# Antibody Fv variants against a Spirosoma DUF302 domain-containing protein

Target, a DUF302 domain-containing protein from Spirosoma (possibly a single domain of it): METQNLWPEFTIDKTKSPKAILKEQAGYLMKKTNNVLSAEVETVQAGNEQIIQHFYIVAPAINNYRYMLFSVRHKIIGYYPVTVVSGIEIFNEEDGDSFTLGIPMEAKNEEEFIKSLSTVFNDPDNTRIISSLLSQSLAE

Starting Fv, numbered sequentially along its heavy (H:) and light (L:) chains: VH: QVQLQESGPGLVKPSETLSLTCTVSGFTVSKSVLHWVRQAPGKGLEWLGVILPGGTTYYNTPFTSRLTISVDTSKNQFSLKLSSVTAADTAVYYCARLTHSVFQHWGQGTLVTVSS VL: EIVLTQSPDFQSVTPKEKVTITCRASQSIKNALHWYQQKPDQSPKLLIKHATTLQSGIPSRFSGSGSGTDFTLTINSLEAEDAATYYCQQAYMVPLTFGQGTKLEIK

A model of the two together, with the target as the first chain:
């Protein structure tokens, strides 16, 4: 004899999630590059009821090379504020070395989040990397 | 030889500005990633902020309104100013250079005491 | 802010024993985790960089392991000179942060 179902009725949260926005942008990249490049959104759980979304550019023609463009950290409830982390490359000429340092941008709402994504997508270093992956893929 | 050396007053009165200078040799301040780190007596290490080549700065959140990091290219020095100090700002202050994402080179540290 | 939590806070150890210190990050920092040794009245000294790479000039009894969120510093045969405070530090993103420290003493 089975125990009664103890779960209440649930409603769907109509607030658009950060992942939904990221997946839309992933689709736009595919369209803009005529499916030569793709993008992946990888979800990782973080402590304290938070989620991290990793956004990768993927180049199938060069052995599915994956380049992580940025990450987003957000809460499981309400989502905002979110933190967008993108890298800056620092070149130390005296040492002949370079490294990436993550710079967080806080977005308090969807409008600020979209603006942060636009900043990442239009960064000249990022567009150079994407153009290079595109060129290499077309040569394959 | 890479070297860093902190200098400045060891005693600062409450509400005044703590001012330190890091004198360096073996590298160029304008081409380097330069940090300030402090350690309160008996406590752990606390990162204060960074100045990048080109002059861009990032400060740790508690210090954004009080901290200024700057370079003097002509003297090959960089500096720290921390305004409105209290006893909680008593610490050993280190300057450090970031190479390969690590703090390989540190100054010897200088104790600054905030007291009346 | 990425919080680094070390364990233990303090350990009294006998020479020649194996010592393990852990560092847990509040989110993945990949391999951007570094270990420092600090003796009284001295500046921190780099031991391990990028989680696993031994810094030049550091004795081979020191080793590092881990990636993502869980990292370990190991001293395989403790010597008296290893009595010090050990810190983990992340350089994955600003603000750069340190663990609270682990003090090792000799019995």
């Amino acid at each position: 004899m089975e125990t009664q179902n103890l779960w209440p009725e649930f409603t769907i949260d109509k607030t658009k999630s950060p992942k939904a926005i990221l997946k839309e942008q992933a689709g736009y990249l595919m369209k803009k590059t005529n499916n030569v490049l793709s993008a992946e959104v990888e979800t990782v759980q973080a402590g304290n009821e938070q989620i991290i979304q990793h956004f990768y550019i993927v180049a199938p023609a060069i052995n599915n090379y994956r380049y992580m463009l940025f990450s987003v950290r957000h809460k499981i409830i309400g989502y905002y504020p979110v933190t967008v982390v993108s890298g800056i490359e620092i070149f130390n000429e005296e040492d002949g070395d370079s490294f990436t340092l993550g710079i967080p941008m806080e977005a308090k709402n969807e409008e600020e989040f979209i603006k942060s994504l636009s900043t990442v997508f239009n960064d000249p270093d990022n567009t150079r990397i994407i153009s290079s992956l595109l060129s290499q893929s077309l040569a394959e | 030889q890479v070297q860093l050396q902190e200098s400045g007053p060891g005693l600062v009165k409450p509400s005044e500005t703590l001012s330190l200078t890091c004198t360096v040799s073996g590298f160029t301040v304008s081409k380097s990633v330069l940090h300030w780190v402090r350690q309160a007596p008996g406590k752990g290490l606390e990162w204060l902020g960074v100045i990048l080549p080109g002059g861009t700065t990032y400060y740790n959140t508690p210090f954004t309104s009080r901290l200024t990091i700057s370079v003097d290219t002509s003297k090959n020095q960089f500096s720290l100013k921390l305004s409105s100090v209290t006893a909680a700002d008593t610490a050993v202050y280190y300057c450090a250079r970031l190479t390969h994402s690590v703090f390989q080179h540190w100054g010897q540290g200088t104790l600054v005491t905030v007291s009346s | 802010e990425i919080v680094l939590t070390q364990s233990p806070d303090f350990q009294s150890v006998t020479p020649k024993e194996k010592v393990t210190i852990t560092c847990r990050a509040s989110q993945s920092i990949k391999n951007a985790l570094h270990w420092y040794q600090q003796k009284p009245d001295q500046s921190p000294k780099l031991l391990i960089k990028h989680a696993t790479t031994l810094q030049s000039g550091i004795p081979s009894r020191f080793s590092g392991s881990g990636s993502g969120t869980d990292f370990t510093l190991t001293i395989n045969s403790l010597e008296a000179e290893d009595a010090a405070t050990y810190y983990c530090q992340q350089a994955y993103m600003v603000p750069l942060t340190f663990g609270q420290g682990t003090k090792l003493e000799i019995k």

All structures and outcomes here are computed predictions, with no laboratory measurement behind them.

## Heavy-chain contacts with E94 and the hydrophobic strand residues

There is reason to expect that H:T28S makes binding to the target weaker. In the starting design, H:T28 in CDR-H1 hydrogen-bonds through both backbone and side chain to E94, in an acidic loop of the target (target residues carry no prefix). Serine keeps the hydroxyl but lacks the methyl group, and the variant has no reliable predicted pose. Threonine's branching may help hold the hydroxyl and the surrounding backbone in place.

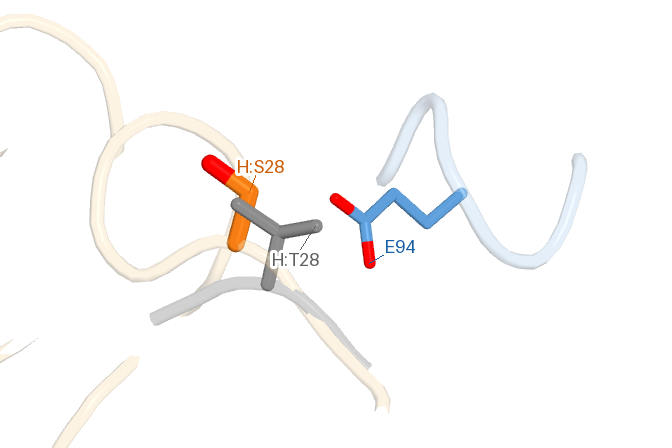
H:T28S is shown beside target E94, with the old side chain in gray, the new one in orange and the target in blue. The close-ups each come from a single predicted structure, whose polar contacts are dashed; the text counts only contacts that most of the models share.

Predicted binding after H:L98E is weaker than that of the starting design. H:L98 in CDR-H3 rests against F99, an aromatic residue on a target strand. With glutamate there, the Fv cannot be placed with confidence. A likely reason is that a carboxylate is costly to bury against a phenyl ring, and the target's acidic residues may repel it as well.

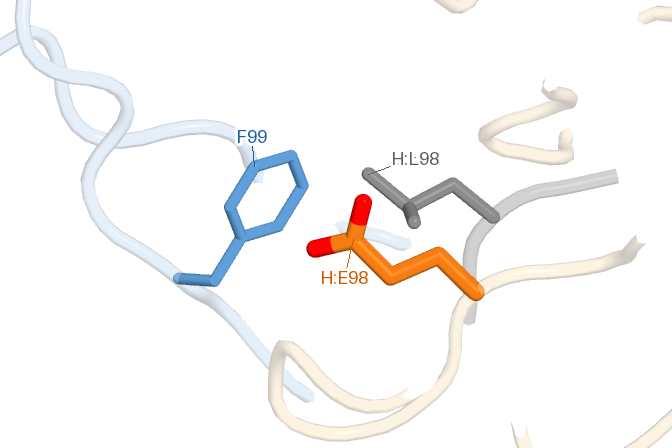
H:L98E is shown with target F99.

For the H:Y58V variant, the predicted verdict is an impaired binder. H:Y58 in CDR-H2 lies against target I103, whereas the valine variant has no dependable binding position. Valine is hydrophobic too, but much shorter, so this contact probably depends on the reach and broad face of the tyrosine.

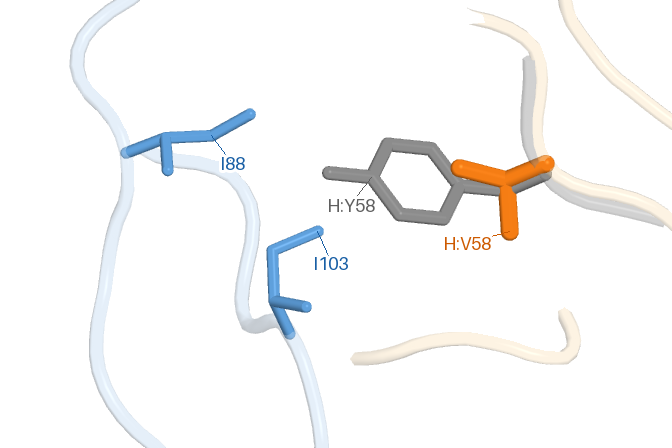
H:Y58V is laid onto the earlier design's pose, next to target I88 and I103.

The binder with H:V33E and H:L98F is a far weaker predicted hit than the starting design. H:V33 in CDR-H1 originally contacts target I90, and H:L98 contacts F99. After the substitutions, the complex is too uncertain to read. Glutamate brings a charge to a nonpolar contact, and phenylalanine may be too bulky for the leucine's space, but their shares of the loss cannot be separated.

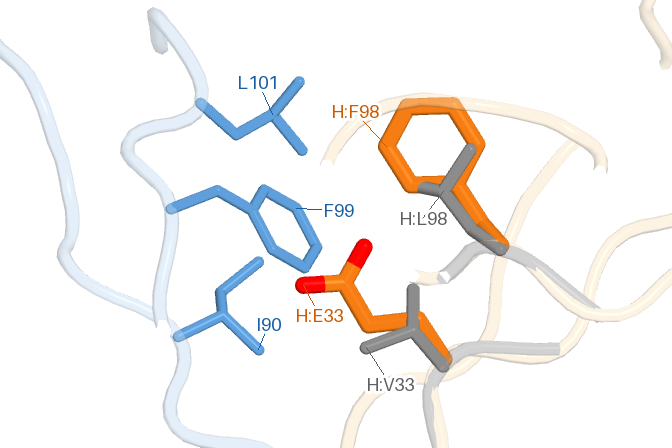
H:V33E and H:L98F are overlaid on the earlier design's pose, with target I90, F99 and L101.

With H:F27L, modelled binding to the target drops. H:F27 in CDR-H1 only grazes E94, yet the leucine variant has no convincing pose. So slight a contact does not explain the loss. An aromatic residue here often supports the fold of CDR-H1, and leucine may fill that role less well.

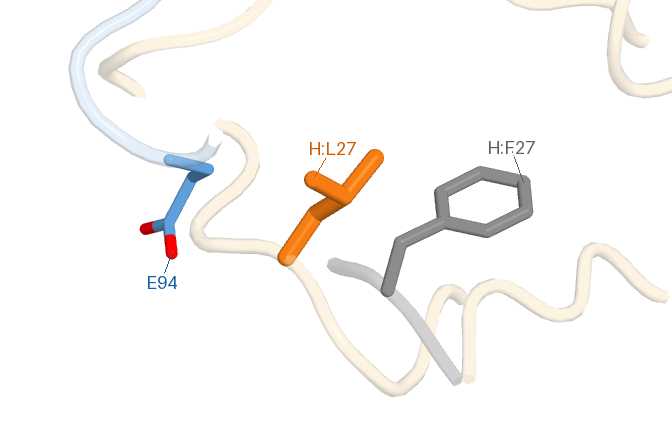
H:F27L appears alongside target E94.

Combining H:V33W with H:Y58V is computed to be unfavorable. The original residues meet target I90 and I103 respectively, and neither replacement can be located reliably against the target. H:Y58V is already harmful alone and could account for the result, so the variant says little about tryptophan at H:33. The starting design remains the best design so far.

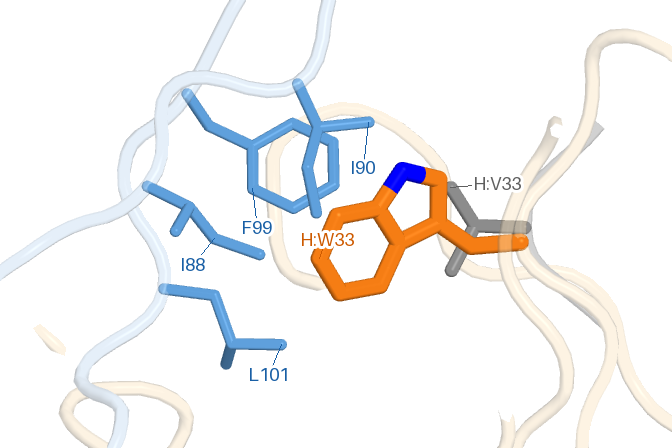
H:V33W is superimposed on the earlier design's pose, with target I88, I90, F99 and L101.

## CDR-H3 and the surrounding loops

There is reason to expect that H:S101Y together with L:K30H weakens binding. Both positions are peripheral: H:S101 in CDR-H3 brushes target F99, and L:K30 in CDR-L1 just reaches M68. Rings at these positions could in principle add contact area, but no trustworthy complex emerges. Crowding by the tyrosine and loss of the lysine's charge near an acidic target are both possible causes.

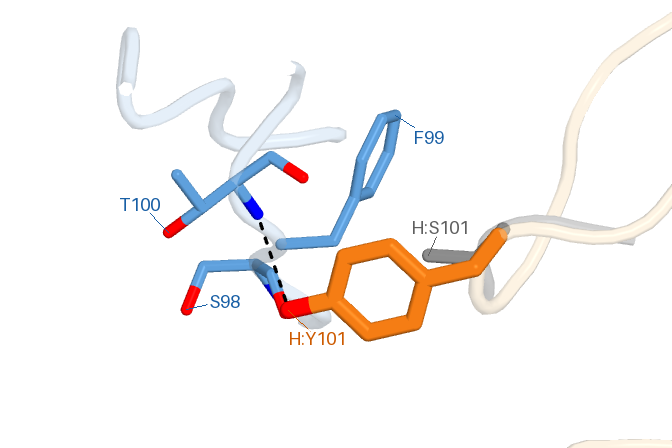
H:S101Y is shown with target S98, F99 and T100.

Predicted binding after H:H100Y and H:F103I, both in CDR-H3, is stronger. The histidine at H:100 lies against target D97 and hydrogen-bonds to it, while the tyrosine lies against D95 and makes a backbone hydrogen bond there. Position H:103 has no consistent target contact with either side chain. Elsewhere, H:S32 gains a hydrogen bond to E94 and H:S101 gains one to D97, while H:V33 loses its packing against I90.

The heavy chain appears to settle differently around the target's acidic residues, whose carboxylates are good partners for serine hydroxyls. Either substitution could drive that shift, and both are carried forward in the best design so far.

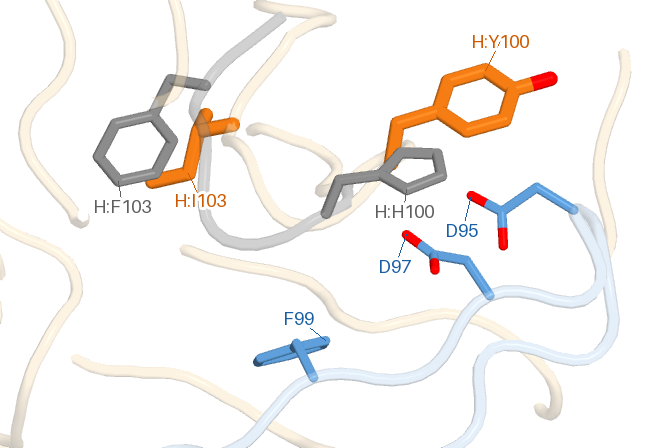
H:H100Y and H:F103I are shown with target D95, D97 and F99.

For the variant with H:F27M and H:Y58F, the predicted verdict is a severely impaired binder. In the best design so far, H:F27 skims E94 and H:Y58 sits against both I88 and I103. The variant has no well-defined pose. Methionine removes the ring at H:27, and phenylalanine keeps the ring at H:58 but drops its hydroxyl. The result fits the earlier sensitivity of both positions, though it does not show that the hydroxyl itself is needed.

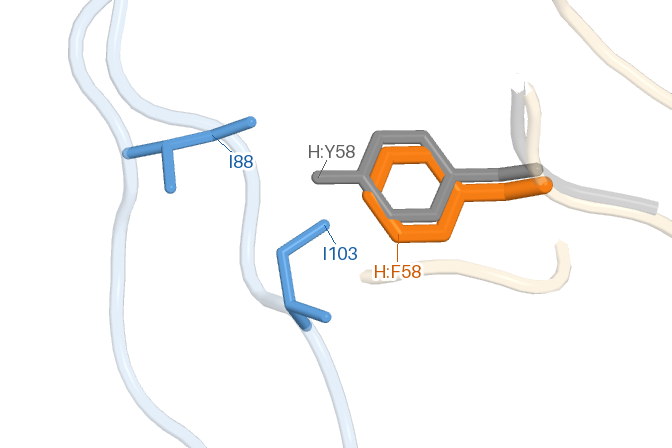
H:Y58F appears with target I88 and I103.

The binder with L:I29V is a stronger predicted hit than the best design so far. Neither isoleucine nor valine at this CDR-L1 position makes a lasting contact with the target, so contacts do not explain the gain. This residue usually points into the light domain, and a side chain shorter by one carbon may let the loop sit more favorably. L:I29V is carried forward.

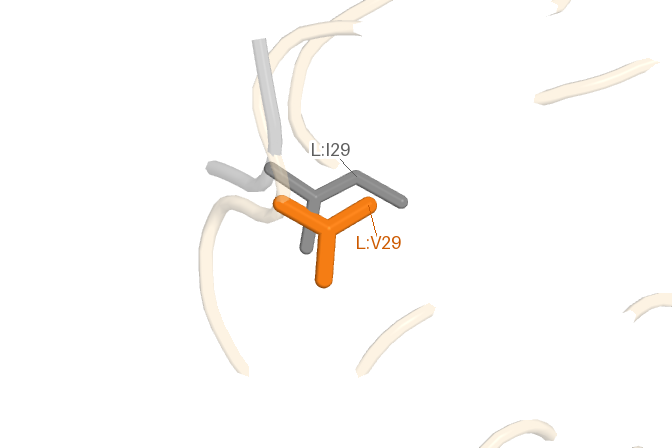
L:I29V is shown with no target residue close enough to draw.

## The N92 to D97 stretch and the strand beside CDR-L3

With H:T99S and H:Y100H in CDR-H3, modelled binding holds about steady. Serine at H:99 stays in marginal contact with target N92 and D95, as threonine does. Histidine at H:100 keeps the backbone hydrogen bond and packing with D95 but lacks the tyrosine's contact with D97. Either ring seems able to serve against D95, which cautions against crediting the earlier gain to tyrosine alone. The best design so far keeps H:T99 and H:Y100.

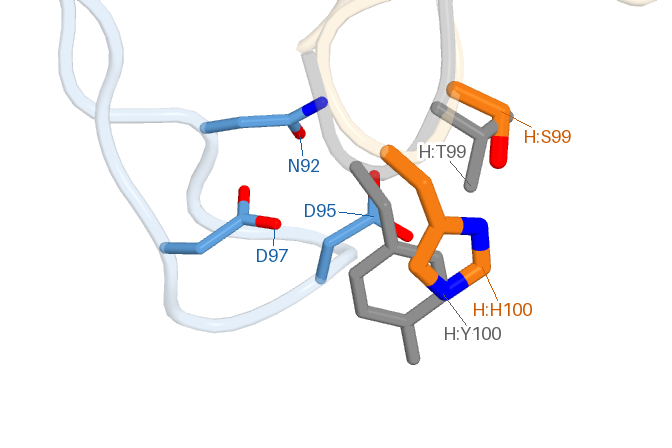
H:Y100H and H:T99S are shown with target N92, D95 and D97.

Pairing H:V33N with L:Y92R is computed to be strongly unfavorable. H:V33 only lightly contacts target I90 and N92, whereas asparagine sits against I90 and hydrogen-bonds to N92. In CDR-L3, arginine preserves the main-chain hydrogen bond between L:92 and target G102. Further off, H:T28 gains a hydrogen bond to E94 and H:R97 a salt bridge to D95. However, H:S32 loses its bond to E94, and H:Y100 loses both its backbone bond and its packing with D95.

New polar contacts therefore need not mean a better design. The disturbed arrangement around the acidic loop may outweigh them, although the loss cannot be assigned to either substitution.

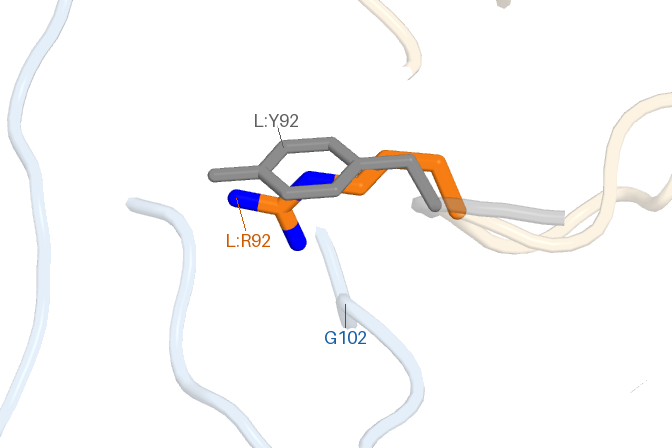
L:Y92R is shown beside target G102.

There is reason to expect that H:F27H with H:L98S makes binding much weaker. In the best design so far, H:F27 has only a glancing contact with E94, while H:L98 rests against F99 and makes a backbone hydrogen bond to N92. The variant cannot be positioned reliably. Serine offers little nonpolar surface to F99, and the more polar histidine may support CDR-H1 poorly. Both readings agree with the earlier single substitutions at these positions.

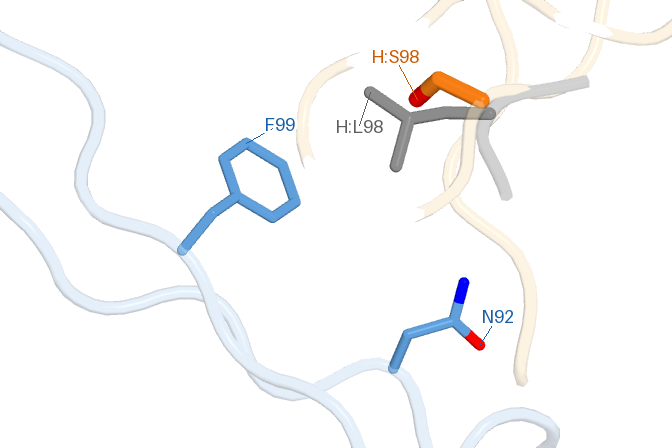
H:L98S is laid onto the earlier design's pose, near target N92 and F99.

Predicted binding after H:T99S and L:A91D is stronger. Where H:T99 only brushes target N92 and D95, serine now hydrogen-bonds to D95. Position L:91 in CDR-L3 stays at the fringe of T100 and L101 with either side chain. H:V33 also comes to lie against F99, and H:L98 gives up its backbone bond to N92.

The new hydroxyl-to-carboxylate bond plausibly contributes. Yet H:T99S gives neither that bond nor a gain when paired with H:Y100H, so its effect may depend on its neighbors, or L:A91D may act indirectly. Both substitutions join the best design so far.

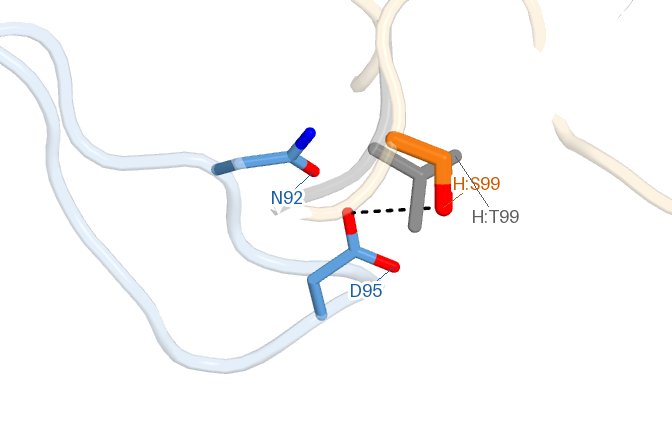
H:T99S appears with target N92 and D95.

For the variant with H:T28R and H:S101W, the predicted verdict is a greatly impaired binder. Arginine at H:28 retains the backbone hydrogen bond to E94. Tryptophan at H:101 presses against D97, S98 and F99, which serine scarcely reaches, and hydrogen-bonds to the backbone of S98. Meanwhile, H:Y100 loses its packing with D95, and L:M93 its packing with P104. The large ring may wedge other parts of the interface apart, though losing the threonine at H:28 could also matter. Neither substitution is kept.

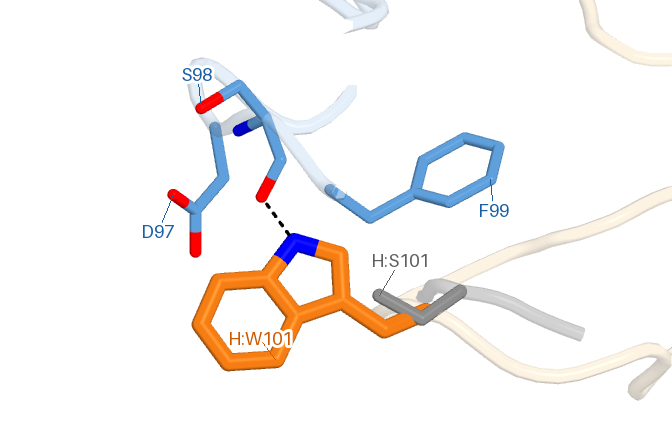
H:S101W is shown with target D97, S98 and F99.

## The whole interface

The best design overall carries H:T99S, H:H100Y, H:F103I, L:I29V and L:A91D. It is predicted to bind far better than the starting design, with moderate confidence in the modelled interface.

Final Fv: VH: QVQLQESGPGLVKPSETLSLTCTVSGFTVSKSVLHWVRQAPGKGLEWLGVILPGGTTYYNTPFTSRLTISVDTSKNQFSLKLSSVTAADTAVYYCARLSYSVIQHWGQGTLVTVSS VL: EIVLTQSPDFQSVTPKEKVTITCRASQSVKNALHWYQQKPDQSPKLLIKHATTLQSGIPSRFSGSGSGTDFTLTINSLEAEDAATYYCQQDYMVPLTFGQGTKLEIK

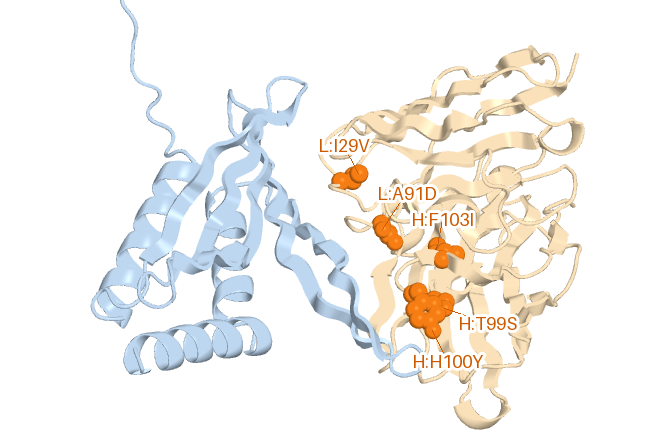
The whole final complex is shown with the target in pale blue, the binder in pale orange and the side chains that differ from the start as orange spheres.

At the target's acidic loop, the predictions favor hydrogen-bond donors and positive charge. E94 is held by the backbone of H:T28, a hydrogen bond from H:S32, packing from H:K31 and a salt bridge with H:R97. D95 takes a small hydroxyl side chain at H:99 and a ring at H:100, where histidine may serve as well as tyrosine.

On the strands, the predictions favor well-fitted hydrophobic side chains: H:L98 and H:V33 against F99, H:L52 against I90, and H:Y58 across I88 and I103. CDR-L3 pairs with the G102 backbone through the main chain of L:Y92 and L:V94. Alongside, L:M93 covers V85, G102 and P104, L:V94 meets L101, and the polar L:Q27 hydrogen-bonds to R73.

Away from the main contacts, the predictions favor phenylalanine at H:27 and valine at L:29, while H:I103 and L:D91 are supported only as members of pairs. They argue against trimming H:T28 or H:Y58 and against putting a negative charge at H:98. On the less direct evidence of paired substitutions, they also discourage serine at H:98, polar residues at H:33 and bulky aromatics at H:101, even where a replacement adds local contacts.